# Mutating a helical minibinder against an Aspergillus lipid transfer protein

The site on this Aspergillus phosphatidylglycerol/phosphatidylinositol transfer protein posed a problem of mixed chemistry. Aliphatic and aromatic side chains on its strands lay beside an acidic residue and exposed backbone, so a binder had to cover nonpolar surface without stranding polar groups. All structures and outcomes here were computed, and none was measured.

Target sequence: MKVPYFLTFFAATVSSQNVVLGLPAGQNLAPGSSTVVQIQKPMTLTGSQEVTVVIGLSSCVEYKCYPAADTMGTILYIGPYDPEQHEYSQPPYQNITVTIPQAIPKGNAQLNLAHFSLVATSAWPYLETLNQTVLIV

Starting binder, 68 residues: GSEEEEEELRKQLLKLFKQLMKLIEQYNKAKKKGDDKDPKKLKKLQDKIQELIKKFLKIQNEWKKANQ

Computed backbone of the complex, before any changes:
Amino acid sequence: MKVPYFLTFFAATVSSQNVVLGLPAGQNLAPGSSTVVQIQKPMTLTGSQEVTVVIGLSSCVEYKCYPAADTMGTILYIGPYDPEQHEYSQPPYQNITVTIPQAIPKGNAQLNLAHFSLVATSAWPYLETLNQTVLIV
Amino acid sequence: GSEEEEEELRKQLLKLFKQLMKLIEQYNKAKKKGDDKDPKKLKKLQDKIQELIKKFLKIQNEWKKANQ
Repeated sequence: MKVPYFLTFFAATVSSQNVVLGLPAGQNLAPGSSTVVQIQKPMTLTGSQEVTVVIGLSSCVEYKCYPAADTMGTILYIGPYDPEQHEYSQPPYQNITVTIPQAIPKGNAQLNLAHFSLVATSAWPYLETLNQTVLIV
Repeated sequence: GSEEEEEELRKQLLKLFKQLMKLIEQYNKAKKKGDDKDPKKLKKLQDKIQELIKKFLKIQNEWKKANQ
């Protein structure tokens, strides 16, 4: 039996992030446009049940980008997260289309994700935040 | 002890989770109706959800420290 290498590495060197946040159409976002936010759920040794994700967008033009844990910014999505298998070479994921606020200032911004799940057989609630730097063009 | 502190933190996290799920349900119902009569209600719900996310993360971090 092969033990996944990333589990050993994960325990030693990485944050406790259970999902991967991506922008398939790139990190340059236009005010008023729609873009796809891809959220992948790689397999873990501990079972989990997906509940909800919250996607926000905060401008970093006037000041530094605050951590997602402090503010999500403008809320673009609150709803179910139901990742599905698509391509053989990718973990299950869900594409969520969001609309970029028309009034957001051009320049540096941060896409924020709050990910709620129920972990382990006891179904305990767990929350993590992720972010991705973007440029409003 | 540590076991009692851990159990209390777990109870707080469960309570916050239930509150968050209720607020999210209220938000989604209000948004689905598309009701422009009370746009301040959607903003209040978003602000409260953000407040509880922050609180949940704080208590969850305390729980993680107590477990280590």

Each candidate was compared with its parent, the best design up to then. Target residues are labelled as such, and all others belong to the binder.

## Arg10 to Phe, Phe17 to Met, Asn28 to Asp, Gln60 to Tyr

Bearing these mutations, the binder was predicted to bind far less strongly. It had no reliable pose, so the cause was unclear. In the parent, Phe17 of the first helix covered target Val51, Phe116, Leu118 and Pro125, a hydrophobic patch that flexible methionine may have filled less well.

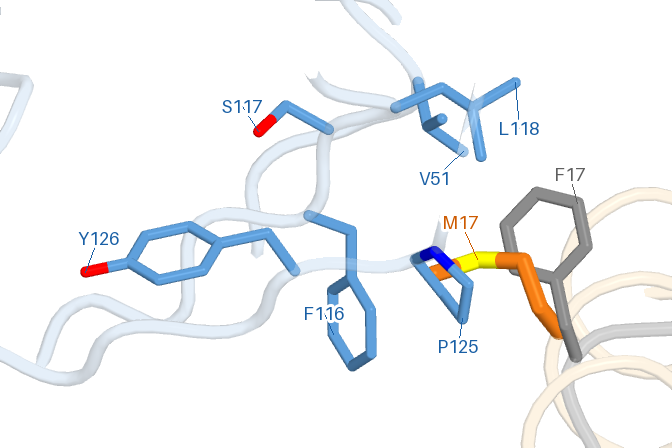
Phe17 to Met near target Val51, Phe116, Leu118 and Pro125, with the old side chain gray, the new one orange and target residues blue. Here and below, any dashes link polar atoms that lie close in one sampled model; some don't hold up in repeat predictions, and the text doesn't count them.

## Ile53 to Arg, Lys54 to Arg

Applied to the parent, this pair in the second helix strongly disfavored predicted binding. Position 53 left target Phe116 and Leu127 for target Met72 and the Ala68 backbone. Arg54 added a hydrogen bond to the target Asp70 backbone, which apparently could not offset the lost hydrophobic packing.

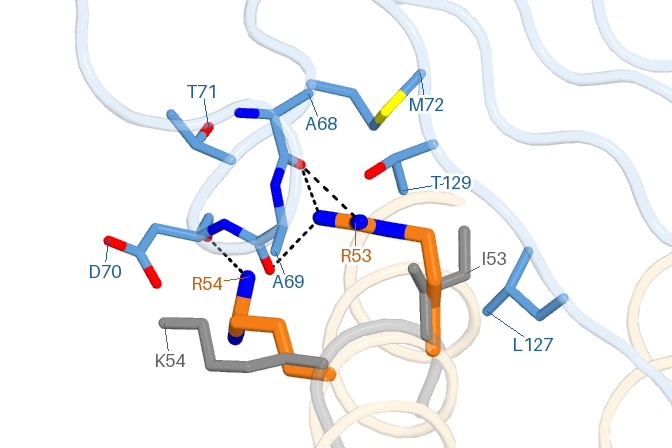
Ile53 to Arg and Lys54 to Arg near target Ala68, Asp70, Met72 and Leu127.

## Arg10 to Phe, Phe17 to Glu, Gln60 to Tyr, Lys64 to Tyr

This candidate showed a large loss of predicted affinity and could not be placed reliably. Glu17 may have put charge against the hydrophobic patch, while the tyrosines replaced residues that had hydrogen-bonded to target Tyr126 and the Leu127 backbone.

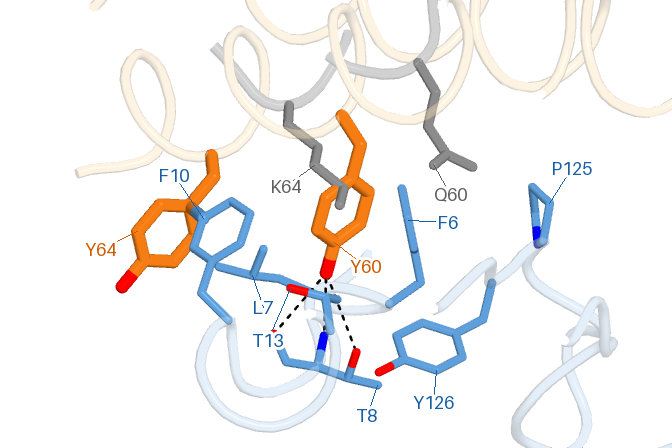
Gln60 to Tyr and Lys64 to Tyr near target Phe6, Phe10, Pro125 and Tyr126.

## Gln46 to Ile, Lys54 to Arg

With these mutations, predicted binding strength was about unchanged. Ile46 lay against target Ile75 as glutamine had, and Arg54 again bonded to the target Asp70 backbone, while Gln50 lost its packing on target Met72. Arg54 thus seemed tolerable, implicating Arg53 in the earlier loss.

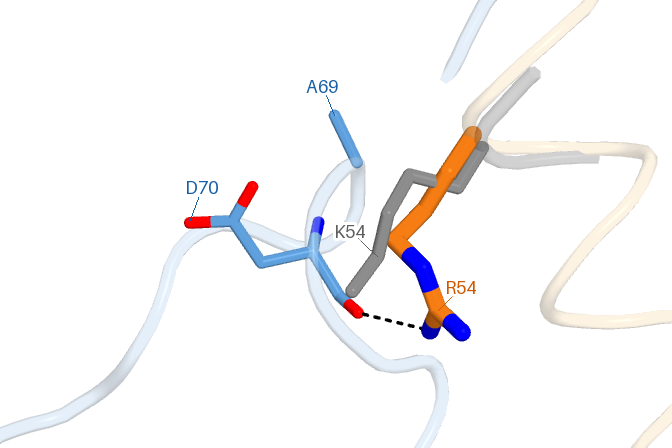
Lys54 to Arg beside target Ala69 and Asp70.

## Asn28 to Met, Gln60 to Ile

These mutations heavily disfavored predicted binding and left the pose uncertain. Asn28 had only grazed target Ile78 and Gly79, whereas Gln60 had rested on target Tyr126 and bonded to the Leu127 backbone. Isoleucine's side chain cannot hydrogen-bond, making it the likelier cause.

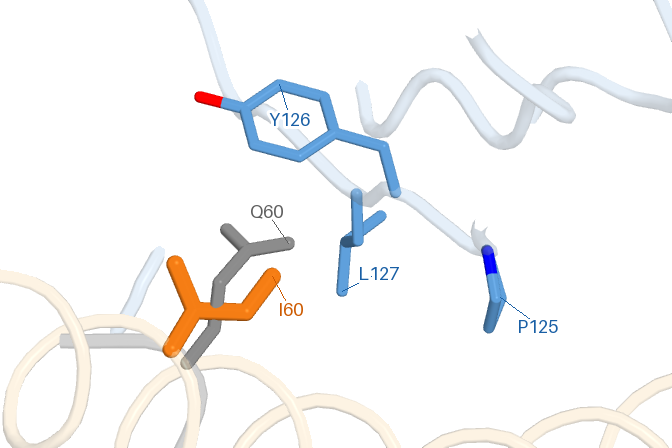
Gln60 to Ile near target Pro125, Tyr126 and Leu127.

## Leu14 to Glu, Ile24 to Leu, Ile53 to Leu, Lys64 to Asp

Predicted affinity stayed level with the parent's. Leu53 preserved the packing on target Phe116 and Leu127, Leu24 extended from target Ile78 to Val54 and Phe116, and Glu14 met target Pro125. Asp64 let go of target Tyr126, suggesting that this contact was dispensable or compensated.

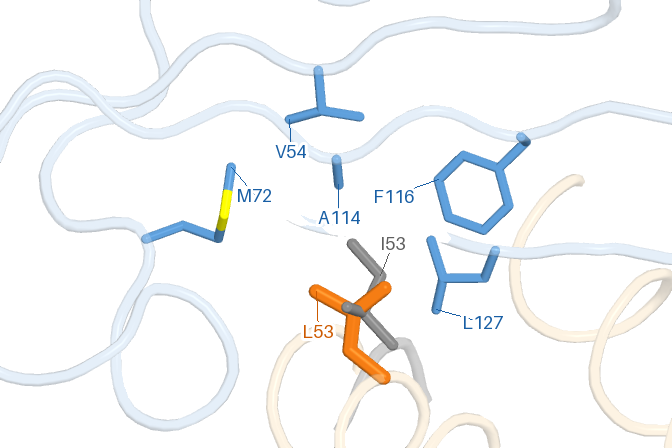
Ile53 to Leu among target Val54, Met72, Ala114, Phe116 and Leu127.

## Leu13 to Phe, Asn28 to Asp, Lys54 to Arg, Gln60 to Glu

Carrying these mutations, the binder was expected to bind much less strongly. Phe13 gained packing on target Trp124 and Pro125, and Glu60 kept glutamine's contacts, though Lys64 lost target Tyr126. The contacts did not explain so large a drop, but the added negative charges may have contributed.

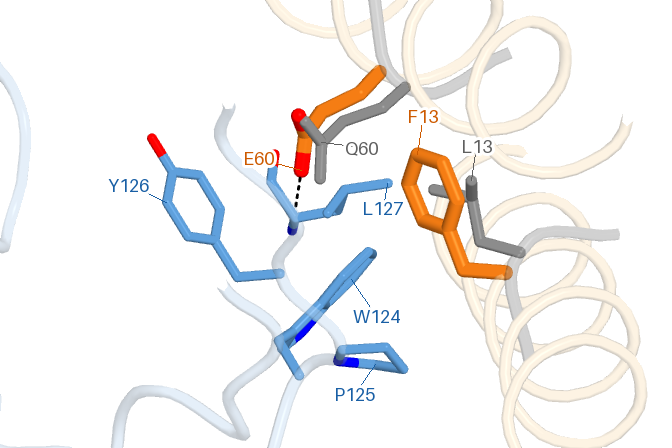
Gln60 to Glu and Leu13 to Phe beside target Trp124, Pro125, Tyr126 and Leu127.

## Arg10 to Leu, Tyr27 to Leu

In the parent, this pair disfavored predicted binding. Leu10 still touched target Trp124, and Leu27 still touched target Ile78. Since the partners were unchanged, any reason was speculative: leucine offers neither a cation to the tryptophan ring nor tyrosine's broad face.

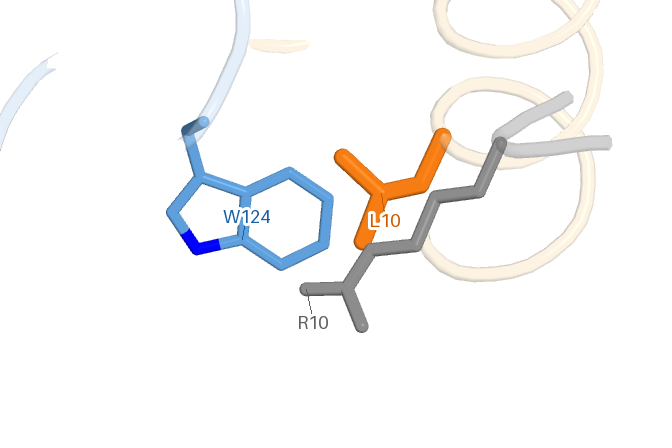
Arg10 to Leu beside target Trp124.

## Arg10 to Lys, Phe17 to Asp, Phe56 to Gly, Leu57 to Ile

Predicted affinity fell steeply. Asp17 hardly reached target Phe116, and Gly56 gave up the packing on target Pro125 and Leu127. Lys10 added a bond to the target Ser122 backbone and Ile57 spread to target Glu128 and Thr129, but losing both aromatic rings probably outweighed this.

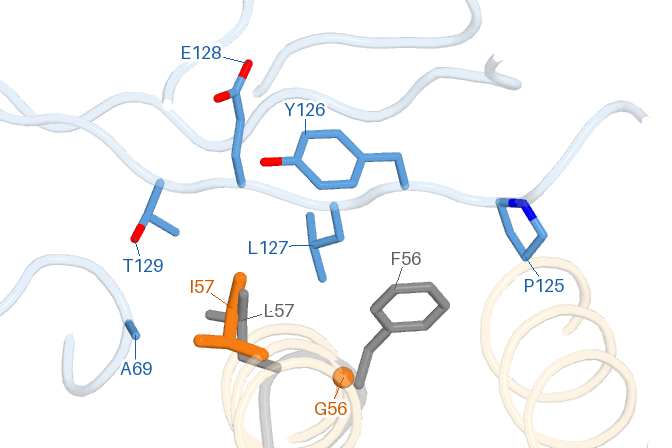
Leu57 to Ile and Phe56 to Gly near target Ala69, Pro125, Leu127 and Thr129.

## Gln46 to Val, Gln50 to Gly

With these mutations, modelled binding was far weaker. Val46 stayed on target Ile75, but Gly50 lost both the packing and the backbone hydrogen bond at target Met72. Glycine also destabilizes helices, so it was the more plausible cause.

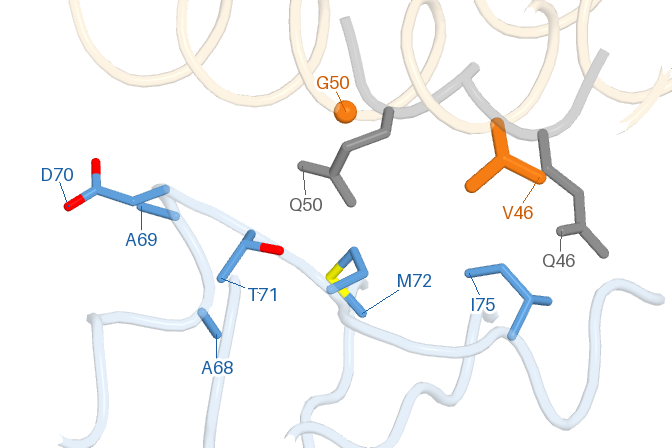
Gln50 to Gly and Gln46 to Val near target Thr71, Met72 and Ile75.

## Leu13 to Val, Gln50 to Leu, Ile53 to Leu, Gln60 to Lys

This set sharply disfavored predicted binding, and no dependable pose emerged. Leu53 had been tolerated before, so suspicion fell on replacing the glutamines, which had bonded to the backbone of target Met72 and Leu127.

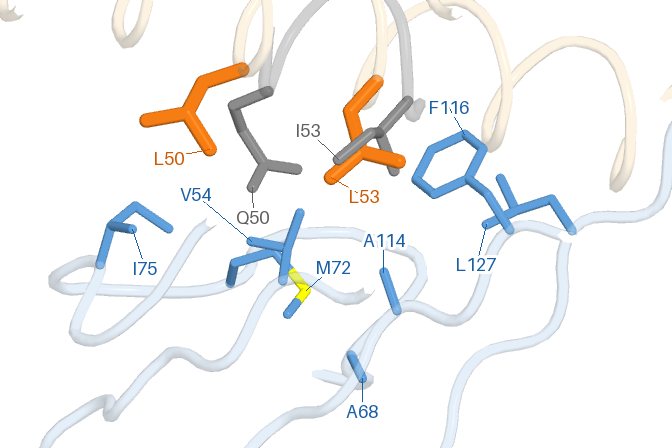
Ile53 to Leu and Gln50 to Leu near target Met72, Ile75, Phe116 and Leu127.

## Leu14 to Val, Gln50 to Asp

This candidate gained predicted affinity and became the parent. Asp50 kept the bond to the target Met72 backbone and added one to target Thr71, whose hydroxyl suits a carboxylate. Val14 packed on target Pro125, which leucine had only brushed, and Lys54 formed a salt bridge with target Asp70. Neither mutation was tested alone.

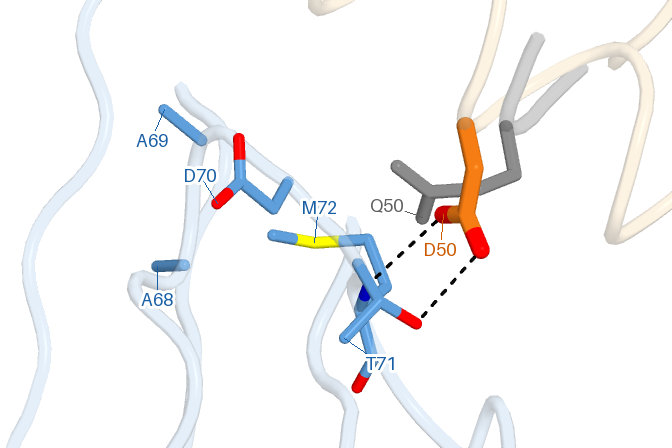
Gln50 to Asp beside target Asp70, Thr71 and Met72.

## Leu13 to Gly, Ile24 to Ser, Lys54 to Arg, Lys64 to Arg

Bearing these mutations, the binder was predicted to bind more strongly, and all were carried forward. Gly13 left target Trp124, Ser24 kept target Ile78 but lost Thr52 and Phe116, and Arg64 released target Tyr126. Arg54 traded its salt bridge for a bond to the target Asp70 backbone.

Meanwhile, Phe17 reached target Ser117, Leu20 reached target Thr52, and Tyr27 bonded to the target Ile75 backbone. Smaller side chains may have let the first helix settle differently.

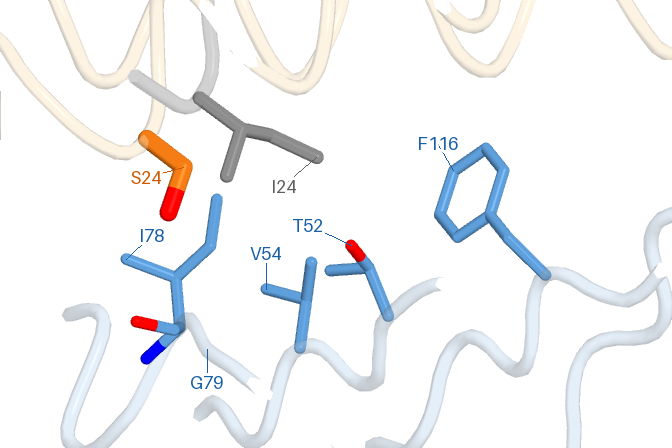
Ile24 to Ser near target Thr52, Val54, Ile78 and Phe116.

## Leu20 to Ser, Ser24 to Ile

Applied to the new parent, this pair greatly disfavored predicted binding. Ser20 kept target Phe116 but lost Thr52. Ile24 recovered its earlier contacts, while Tyr27 and Asn28 lost their bonds to the target backbone. Since earlier parents had tolerated Ile24, removing leucine's hydrophobic bulk probably mattered more.

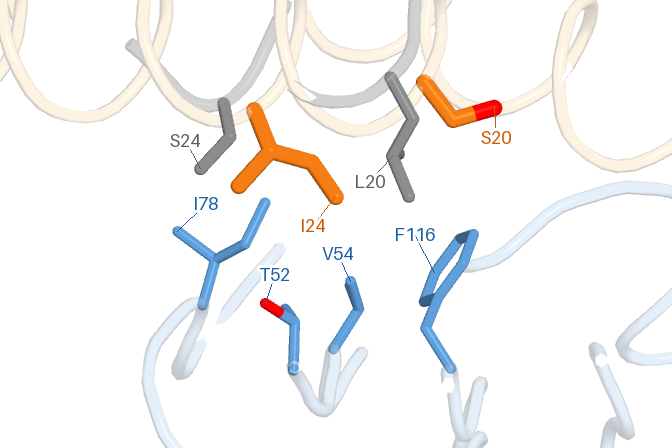
Ser24 to Ile and Leu20 to Ser near target Thr52, Ile78 and Phe116, with the old binder overlaid on the new pose.

## Arg54 to Lys, Trp63 to Tyr

Predicted affinity roughly matched the parent's. Lys54 stayed against target Asp70 without the backbone bond, and Tyr63 took over tryptophan's contact with target Trp124. Preserving charge and aromatic character apparently sufficed.

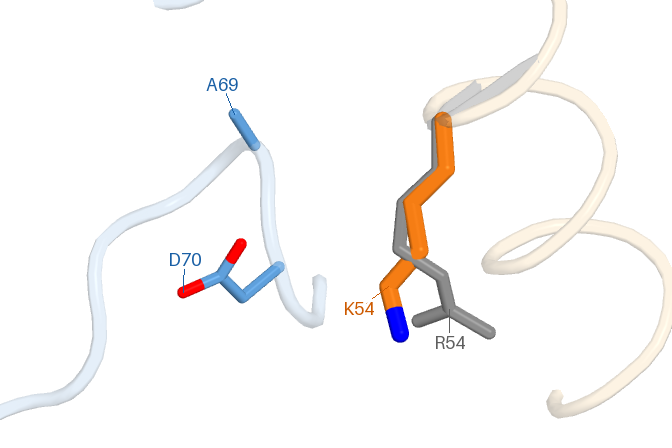
Arg54 to Lys beside target Ala69 and Asp70.

## Lys33 to Glu, Asp38 to Ala

With these mutations, expected binding strength was essentially unchanged. Neither position, in the first helix and the loop respectively, had a lasting target contact before or after. Lys31 gained a bond to the target Leu76 backbone without evident benefit.

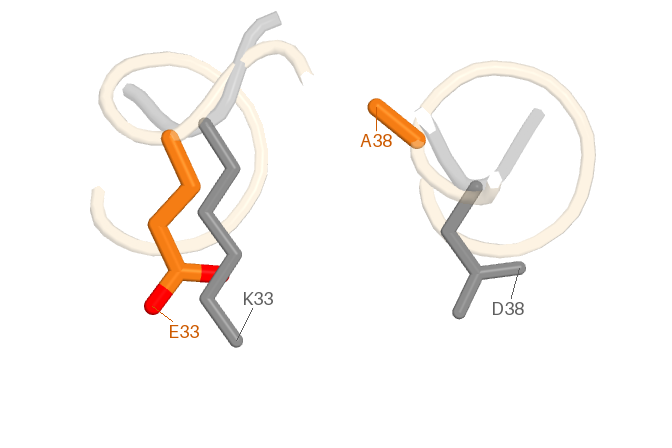
Lys33 to Glu and Asp38 to Ala, with no target residue close enough to draw.

## Arg10 to Phe, Gly13 to Phe, Tyr27 to Val, Ile53 to Tyr

This set markedly disfavored predicted binding and gave no trustworthy pose. Tyrosine may have been too large for isoleucine's place among target Met72, Phe116 and Leu127, and valine may have been too short to replace Tyr27 on target Ile75 and Ile78.

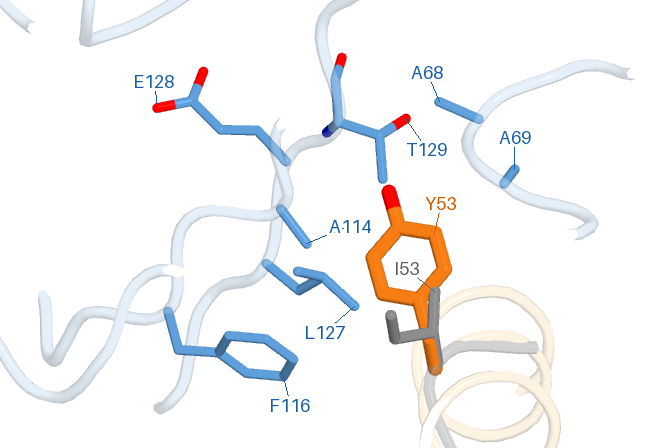
Ile53 to Tyr near target Ala114, Phe116 and Leu127, with the candidate overlaid on the parent's pose.

## Glu6 to Asp, Arg10 to Lys

Predicted affinity remained about the same. Asp6 skimmed target Trp124 as glutamate had. Lys10 kept a cation against that ring and added target Pro125 and a bond to the Ser122 backbone, so either basic residue seemed adequate.

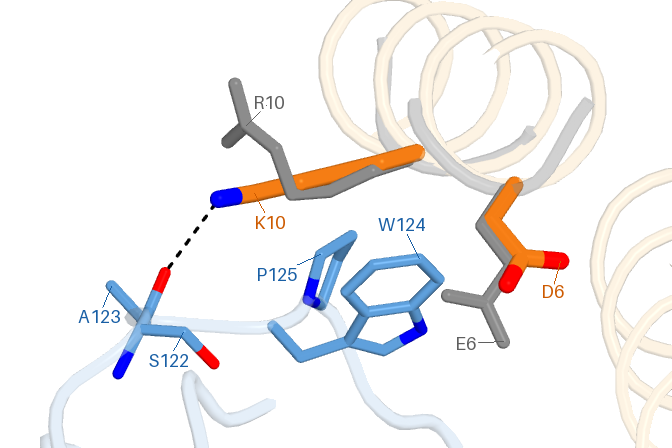
Arg10 to Lys and Glu6 to Asp near target Ser122, Trp124 and Pro125.

## The final design and the target's preferences

The best design combined Leu13 to Gly, Leu14 to Val, Ile24 to Ser, Gln50 to Asp, Lys54 to Arg and Lys64 to Arg. It was predicted to bind better than the starting binder, with a confidently modelled interface.

Final sequence: GSEEEEEELRKQGVKLFKQLMKLSEQYNKAKKKGDDKDPKKLKKLQDKIDELIRKFLKIQNEWRKANQ

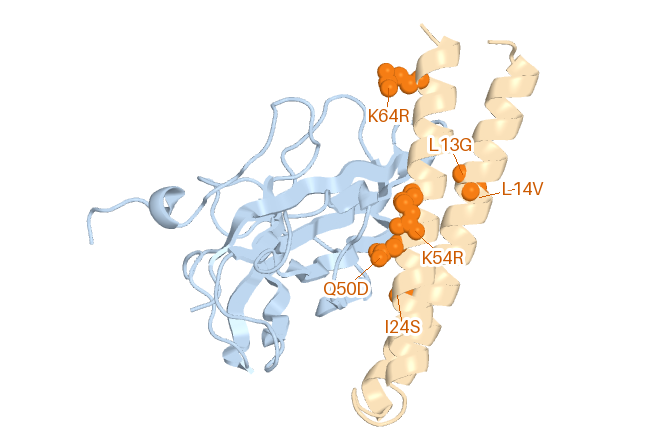
The final complex, with the target pale blue, the binder pale orange and side chains that differ from the start as orange spheres.

Mutations always came in groups, so preferences at single positions were inferred. The predictions favored a hydrophobic center over target Phe116, Pro125 and Leu127, with aromatic Phe17 and Phe56, aliphatic Leu20, and isoleucine or leucine at 53. Around it they favored Asp50 bonding to target Thr71 and Met72, Gln60 to the target Leu127 backbone, and Tyr27 covering target Ile75 and Ile78. Lysine or arginine suited positions 10 and 54, small residues were accommodated at 13 and 24, and position 64 was permissive.

They argued against charge at 17 or 53, shrinking 20 or 56, removing the hydrogen-bonding side chain at 50, and replacing Gln60.